Scientist: The target is a (d)CMP kinase from Alphaproteobacteria: MTNTYSTLLIFGTSHAGKSTLATRIGKDLGWPALSTDKMGRHPGRPWPSVRKQVAEFYSKLSEETIYWFLRVHHENMWPHLKDRISTASQSGSGCVIEGSALRPEFIAEMQLPRTLTVGLYASNAFLRQRMEAESLYSDQDEPTKQLIEKFIRRSLTDNDNIVEAATRYGLPLIDVSDPSFLGVEADRLVEKLRQ

The starting binder is a nanobody: QWQLVESGGGLVQAGGSLRLSCTASGFTFSNYVMGWYRQTAGNEREWVAFILKYDRTFYADSVKGRFTISRDNAKNTVYLQMNSLKPEDTAVYYCAAQNLDYSARETYWGQGTPVTVSS

Predicted complex (target, then binder):
Amino acid sequence: MTNTYSTLLIFGTSHAGKSTLATRIGKDLGWPALSTDKMGRHPGRPWPSVRKQVAEFYSKLSEETIYWFLRVHHENMWPHLKDRISTASQSGSGCVIEGSALRPEFIAEMQLPRTLTVGLYASNAFLRQRMEAESLYSDQDEPTKQLIEKFIRRSLTDNDNIVEAATRYGLPLIDVSDPSFLGVEADRLVEKLRQ
Amino acid sequence: QWQLVESGGGLVQAGGSLRLSCTASGFTFSNYVMGWYRQTAGNEREWVAFILKYDRTFYADSVKGRFTISRDNAKNTVYLQMNSLKPEDTAVYYCAAQNLDYSARETYWGQGTPVTVSS
């Protein structure tokens, strides 16, 4: 008897809680949990410390260009990521793959047997508050605050675009704006995946 | 059983306004993404606007600044306020309700309400 699912894909923007959810589900199912963040290089968040090239990237480029660069990065990752997802989907051995590079519009065009796909989204206020807490935003000097603000605005733009695309393609979305529900959602997903 | 009933369509001159309504029953309205789509003869149905459960809204580029989607969860109703109408907006407008929960994915469609914008 073949299980209905052997692959879980979790998409969503930075700080939506994908890693936490993926780790929890992977532990409960005995499945490896893989992050797309480890499959490519990109100017990262400008905290806790910042390399000067990352600082230059955020300080000198417009919000539009910073977001465009993220999208180009995801497009460049997609051929390799697509192959990894297809292999996991066909193997039957269990895997959770999470990351913002799992663009809804790319996934929607794949045929993926035994695969459940879900997106995480949150309110812009929740995401901002989370990133400000992680970066210790209120404690930073003004130049550093401006770098953090550029990253935050990139992430909010990405959240909007992911939600719009998931909605257009009919991909499932989970609202994680109240983190007290994350445990309930993890249990629901584990139950679904064991079917 | 579920139901979506559109109203408010009709004939209007270019530059005019119409307000479409869609009233839902038979499902938990507040848990659904509500949307408007439109379709012209010989073409695929295209999205116009979505509104999510936190009143978050999204619009197609062709209608941004002219159309406003809103919802009233107490009345199980979604609205599309269409201003500055153009002949290109002529279409059959469909209300849609999308449950994007992974356990119960469903899309419900209304019957459509025709809108004609004359020059």

Where do they meet?

Colleague: The binder's CDR2 and framework W47 lie against the target helix spanning D160 to R168, with CDR2 also reaching target D175. CDR3 pairs with the backbone of target L173 and sets its Y102 between the target's strands and the helix carrying R188 and K192. Numbering is sequential along each chain, not an antibody scheme. All structures and binding changes here are computed rather than measured.

Scientist: With that design as the reference, what does Y102->F do?

Colleague: It comes out ahead in the prediction and becomes the reference. The ring gives up a hydrogen bond to the target's L189 backbone but still nestles among target L116, V118, P172, I174, R188, L189 and K192. This largely nonpolar pocket probably suits a ring without a hydroxyl.

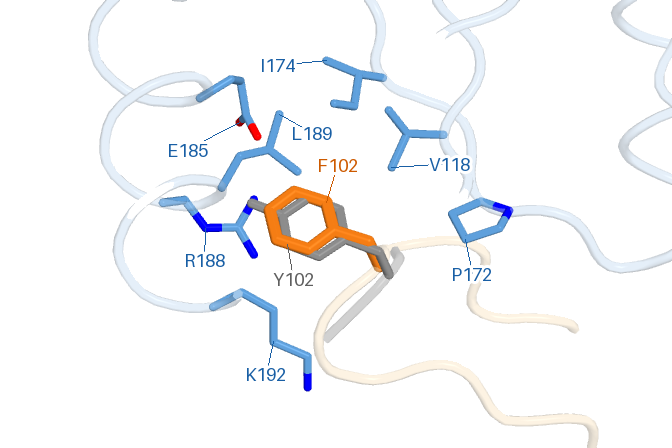
Y102->F near target V118, P172, I174 and L189, with the old side chain gray, the new orange and target residues blue. Only one of the repeated predictions is pictured each time, with dashes for its possible hydrogen bonds; the text follows the consensus of the predictions, so the two can differ.

Scientist: What about R56->K/F58->N, in CDR2?

Colleague: That mutant is far less likely to bind, by the model. Lysine preserves the salt bridge to target D160, but where F58 covers target D160, V163 and E164, asparagine reaches only E164. Losing that cover may be the cost, though the edits aren't separated.

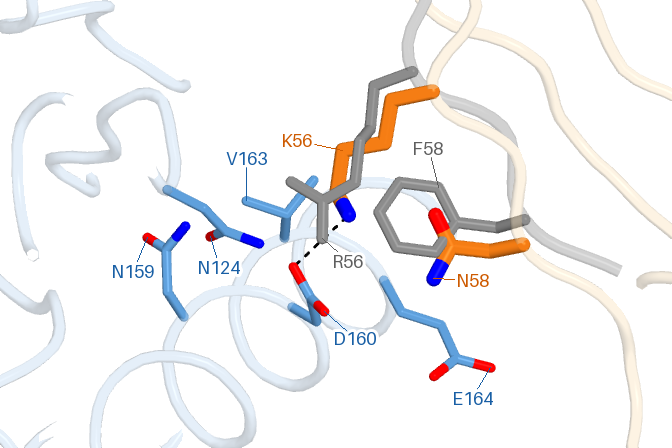
R56->K/F58->N beside target D160, V163 and E164.

Scientist: And S103->H/R105->K, in CDR3?

Colleague: It is computed to be unfavorable. Histidine rests against target R188 and K192 without serine's hydrogen bond to R188, while lysine keeps arginine's bond to the target's G170 backbone. Histidine may suit those basic neighbors poorly, but either edit could be responsible.

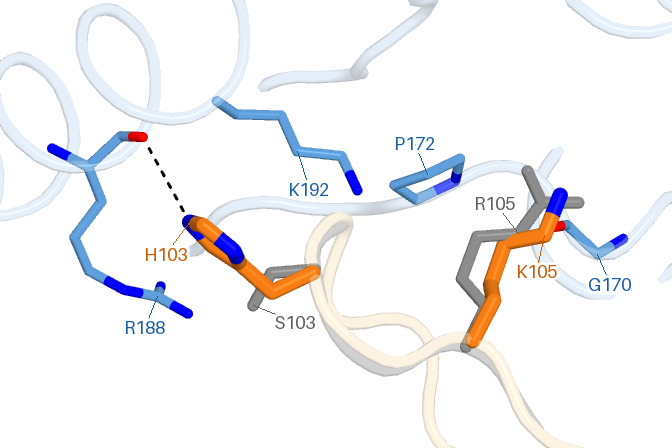
S103->H/R105->K with target G170, P172, R188 and K192.

Scientist: How does L100->V/D101->Y fare in that loop?

Colleague: It falls far behind in the prediction. Valine holds the backbone pairing with target L173 but loses leucine's reach to target T167 and G170. Tyrosine trades the salt bridge to target R188 for contact with target Y121, L173, D175 and F181, which apparently doesn't make up for the losses.

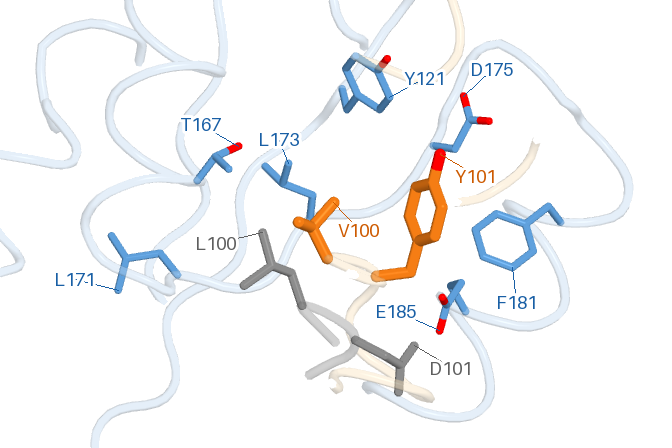
L100->V/D101->Y among target Y121, T167, L173 and F181.

Scientist: What happens with V33->T/Y54->H, across CDR1 and CDR2?

Colleague: The prediction is about level, so the reference stays. Before and after, position 33 only grazes target T167, and position 54 sits at the fringe of target Y121 and D175. There seems little to gain or lose in this arrangement.

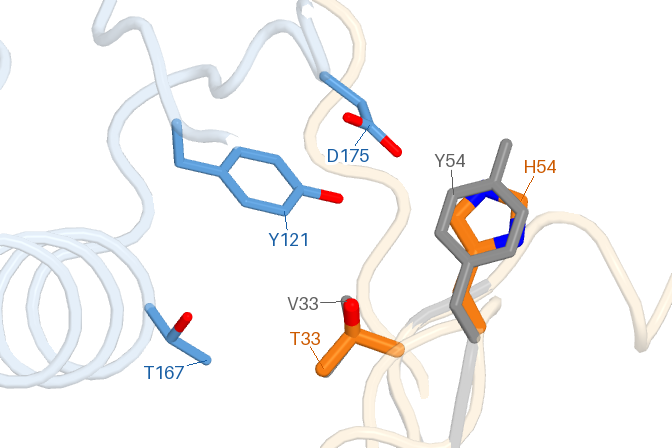
V33->T/Y54->H near target Y121, T167 and D175.

Scientist: What does F102->L do?

Colleague: It is computed to be strongly unfavorable. Leucine still meets target L116, P172, L189 and K192, but no longer V118, I174 or R188. As a lone edit, it suggests that being nonpolar isn't enough, and that the pocket needs the breadth of a ring.

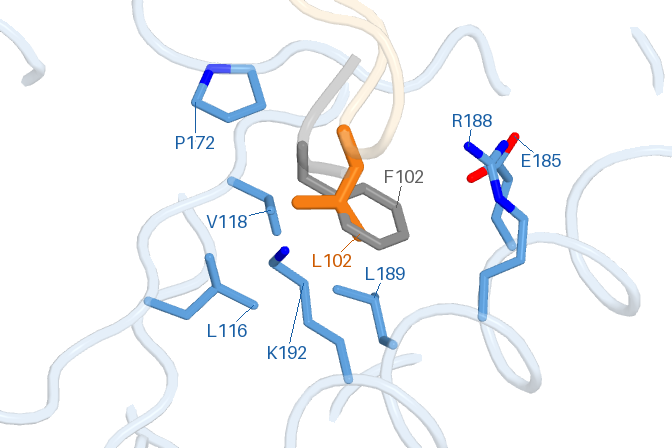
F102->L amid target L116, V118, P172 and L189.

Scientist: And R56->K/D101->Q?

Colleague: This mutant is less likely to bind, by the model. Lysine again pairs with target D160, but neutral glutamine loses the salt bridge to target R188 and merely brushes target L173 and E185. The missing charge pair is a plausible cause, although lysine may contribute.

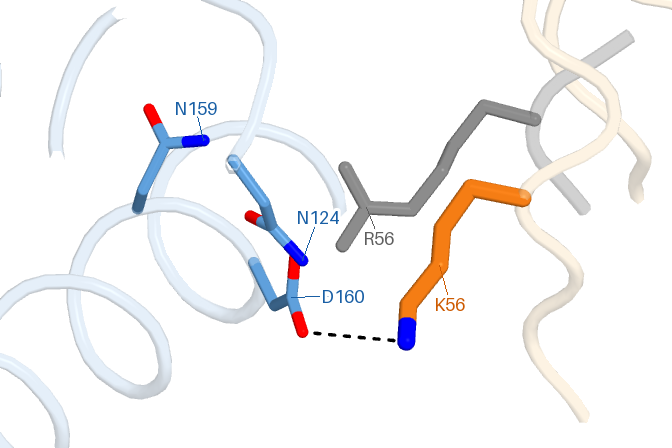
R56->K beside target N124, N159 and D160.

Scientist: How about R56->K/F102->Q?

Colleague: It comes out far behind in the prediction. The bridge to target D160 survives, while glutamine retains only target P172 and L189 from the ring's contacts. A smaller, polar side chain probably leaves the pocket poorly filled, in keeping with the leucine result.

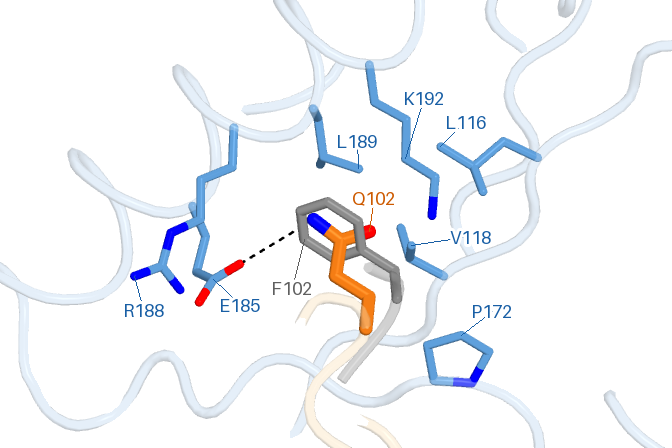
F102->Q with target V118, P172 and L189.

Scientist: What comes of F50->R/L100->W, in CDR2 and CDR3?

Colleague: By the model, binding is much less likely. Arginine keeps F50's contact with target T167 but loses target R168, perhaps through charge repulsion. Tryptophan touches only target G170, and the backbone bond to target L173 disappears, as though the ring were too bulky. Binder W47 also loses its hold on the helix.

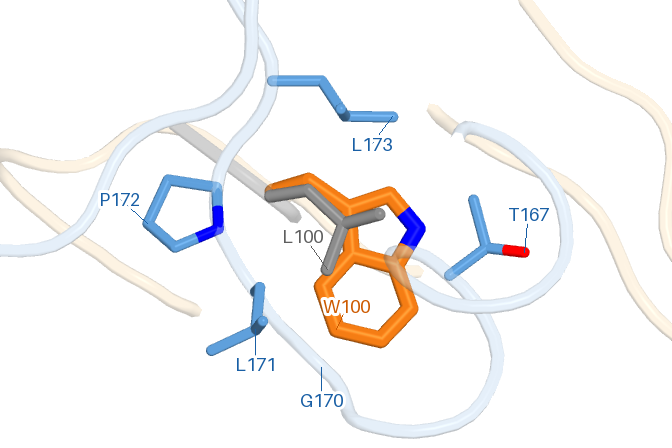
L100->W near target T167, G170 and L173.

Scientist: And D101->Y/R105->S?

Colleague: The pair is computed to be very unfavorable. Tyrosine hydrogen-bonds to target E185 in place of the salt bridge to target R188. Serine, much shorter than arginine, lets go of target G170 and P172. Both ends of this CDR3 stretch lose a tether, so the blame can't be assigned.

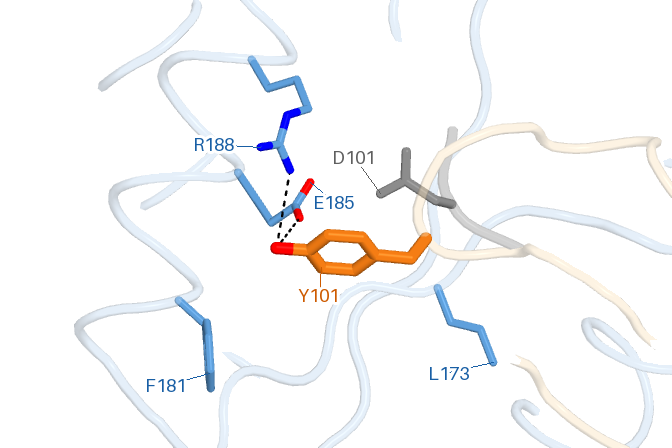
D101->Y beside target E185 and R188.

Scientist: What about V33->S/R105->N?

Colleague: The prediction puts it far behind. Serine loses valine's faint touch on target T167. Asparagine stays against target P172 but makes no bond to the target's G170 backbone. That bond looks the greater loss, though neither edit appears alone.

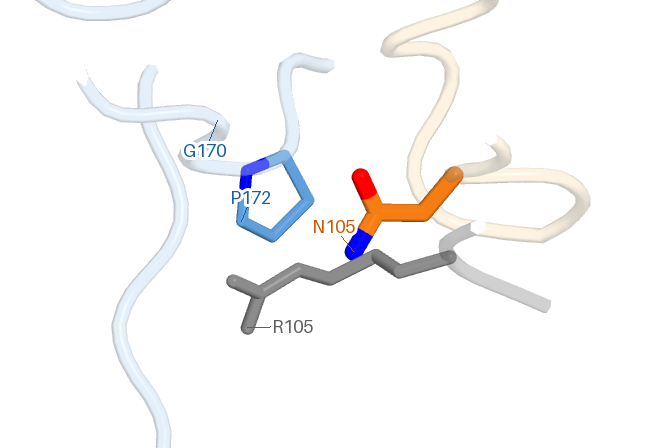
R105->N with target G170 and P172.

Scientist: How does S103->E compare?

Colleague: It is about as likely to bind, by the model, and isn't kept. The hydrogen bond to target R188 becomes a salt bridge, and glutamate also leans on target K192. The cost of ordering and partly desolvating a flexible, charged side chain may cancel the gain.

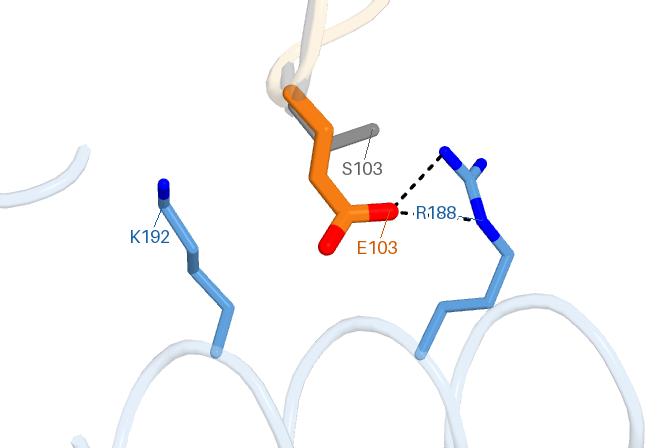
S103->E near target R188 and K192.

Scientist: What does R56->M/Q98->K do, in CDR2 and CDR3?

Colleague: It is computed to be favorable, and both edits join F102 in the reference. Methionine exchanges the salt bridge to target D160 for nonpolar contact with target Y121 and V163, while lysine keeps glutamine's bond to the target's T167 backbone. Binder L52 now meets target V163, and binder K53 and Y54 bond to target D175. A snugger CDR2 could explain the gain, but the credit belongs to the pair.

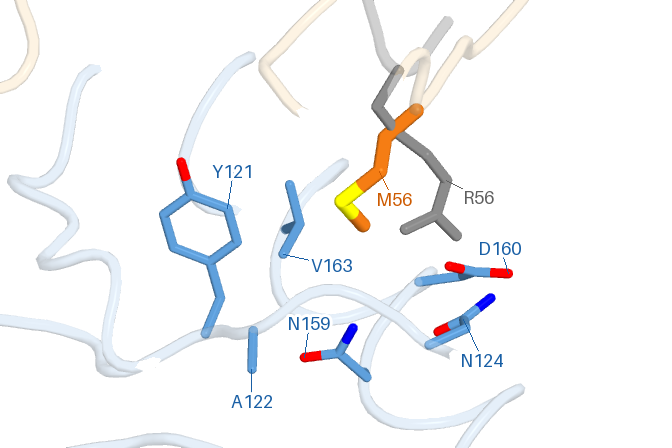
R56->M among target Y121, D160 and V163.

Scientist: And F58->L?

Colleague: That mutant comes out behind in the prediction. Leucine keeps target V163 and E164 but loses D160, and binder K53 and Y54 lose their bonds to target D175. The broader ring may help seat all of CDR2.

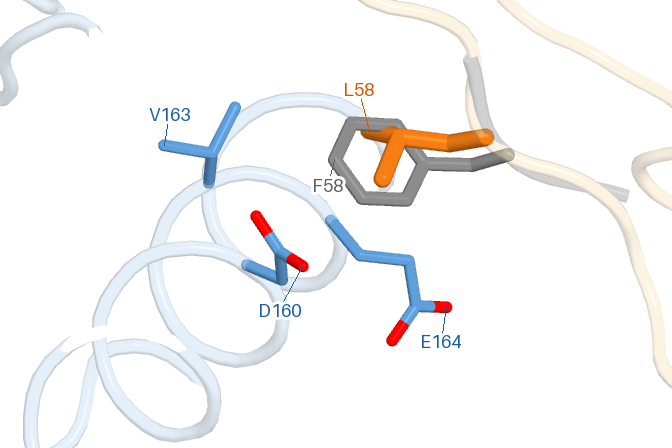
F58->L beside target D160, V163 and E164.

Scientist: What about K98->N/S103->D?

Colleague: It is more likely to bind, by the model, and becomes the reference. Asparagine gives up the bond to target T167 and finds no stable partner. Aspartate swaps serine's hydrogen bond to target R188 for a salt bridge to target K192. A short acid may suit this basic patch, but glutamate brings no gain there, and the edit at 98 could matter too.

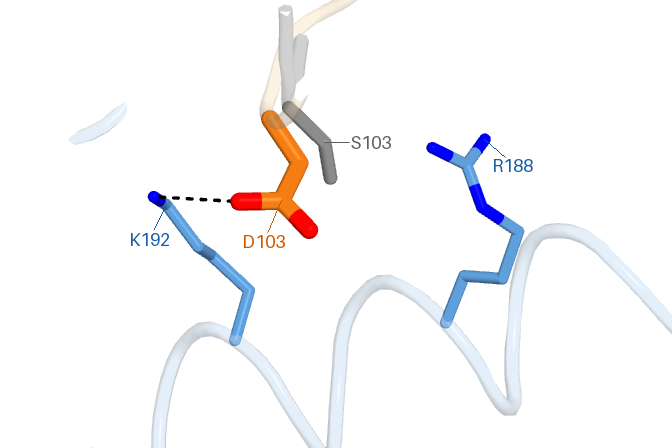
S103->D with target R188 and K192.

Scientist: How does Y54->K/R105->Q fare?

Colleague: It is computed to be roughly neutral, so the reference stands. Y54 by now lies across target Y121, A122, S123 and S177 and hydrogen-bonds to target D175. Lysine replaces all that with a salt bridge to D175, which binder K53 relinquishes. Glutamine preserves the bond to the target's G170 backbone, suggesting that position 105 can do without a charge.

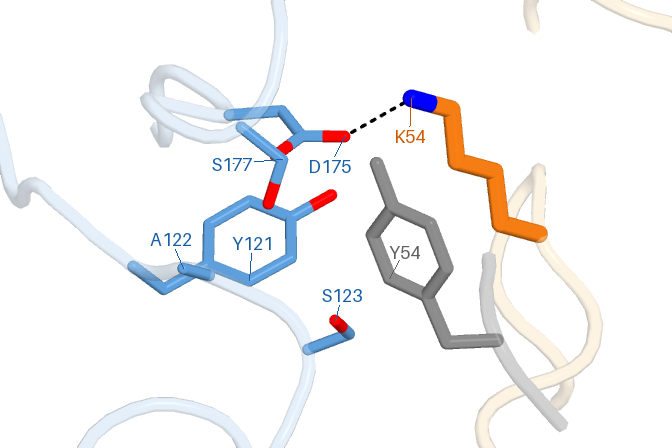
Y54->K near target Y121, S123, D175 and S177.

Scientist: And M56->L/L100->Q?

Colleague: It lands far behind in the prediction. M56 spans target Y121, D160 and V163 in the reference, whereas leucine touches only Y121. Glutamine at 100 keeps the pairing with target L173 and hydrogen-bonds to target T167, but loses the close fit against T167 and G170. Thinner nonpolar contact at both positions is a likely reason.

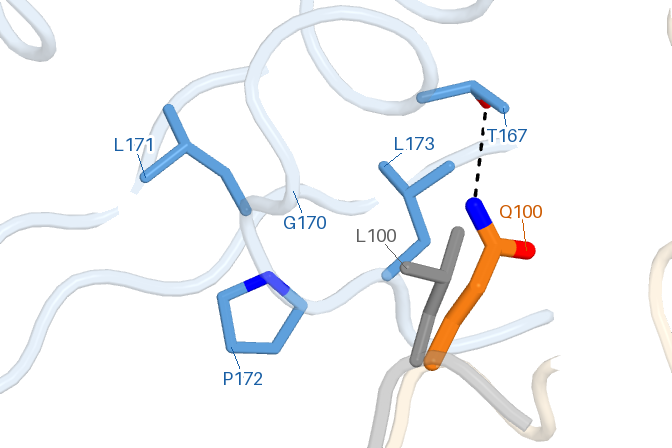
L100->Q beside target T167, G170 and L173.

Scientist: Which design is best overall?

Colleague: The one carrying R56->M/Q98->N/Y102->F/S103->D relative to the start. It comes out far ahead of the start in the prediction, with a confidently modelled interface: QWQLVESGGGLVQAGGSLRLSCTASGFTFSNYVMGWYRQTAGNEREWVAFILKYDMTFYADSVKGRFTISRDNAKNTVYLQMNSLKPEDTAVYYCAANNLDFDARETYWGQGTPVTVSS

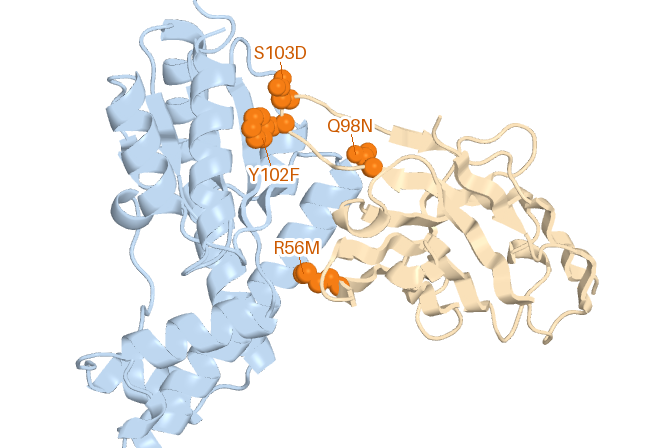
The whole final complex, with the target pale blue, the binder pale orange and side chains that differ from the start as orange spheres.

Scientist: So what does this target want from a binder?

Colleague: The predictions most clearly favor phenylalanine at binder 102, filling the pocket around target V118, I174 and L189, and at 58, covering the helix at target V163. Single edits support both.

The rest is inferred from paired edits. In CDR3, the predictions favor leucine at 100 with its backbone paired to target L173, aspartate at 101 facing target R188, and a side chain at 105 long enough to hydrogen-bond to target G170. Aspartate at 103, beside target K192, is favored together with N98. In CDR2, they favor F50 against target T167 and R168, methionine at 56 across target Y121 and V163, and a polar partner for target D175.

They argue against shrinking the rings at 58 and 102, putting a shorter, bulkier or polar residue at 100, removing the charge at 101, or cutting 105 down to serine or asparagine. An added salt bridge alone doesn't guarantee better predicted binding.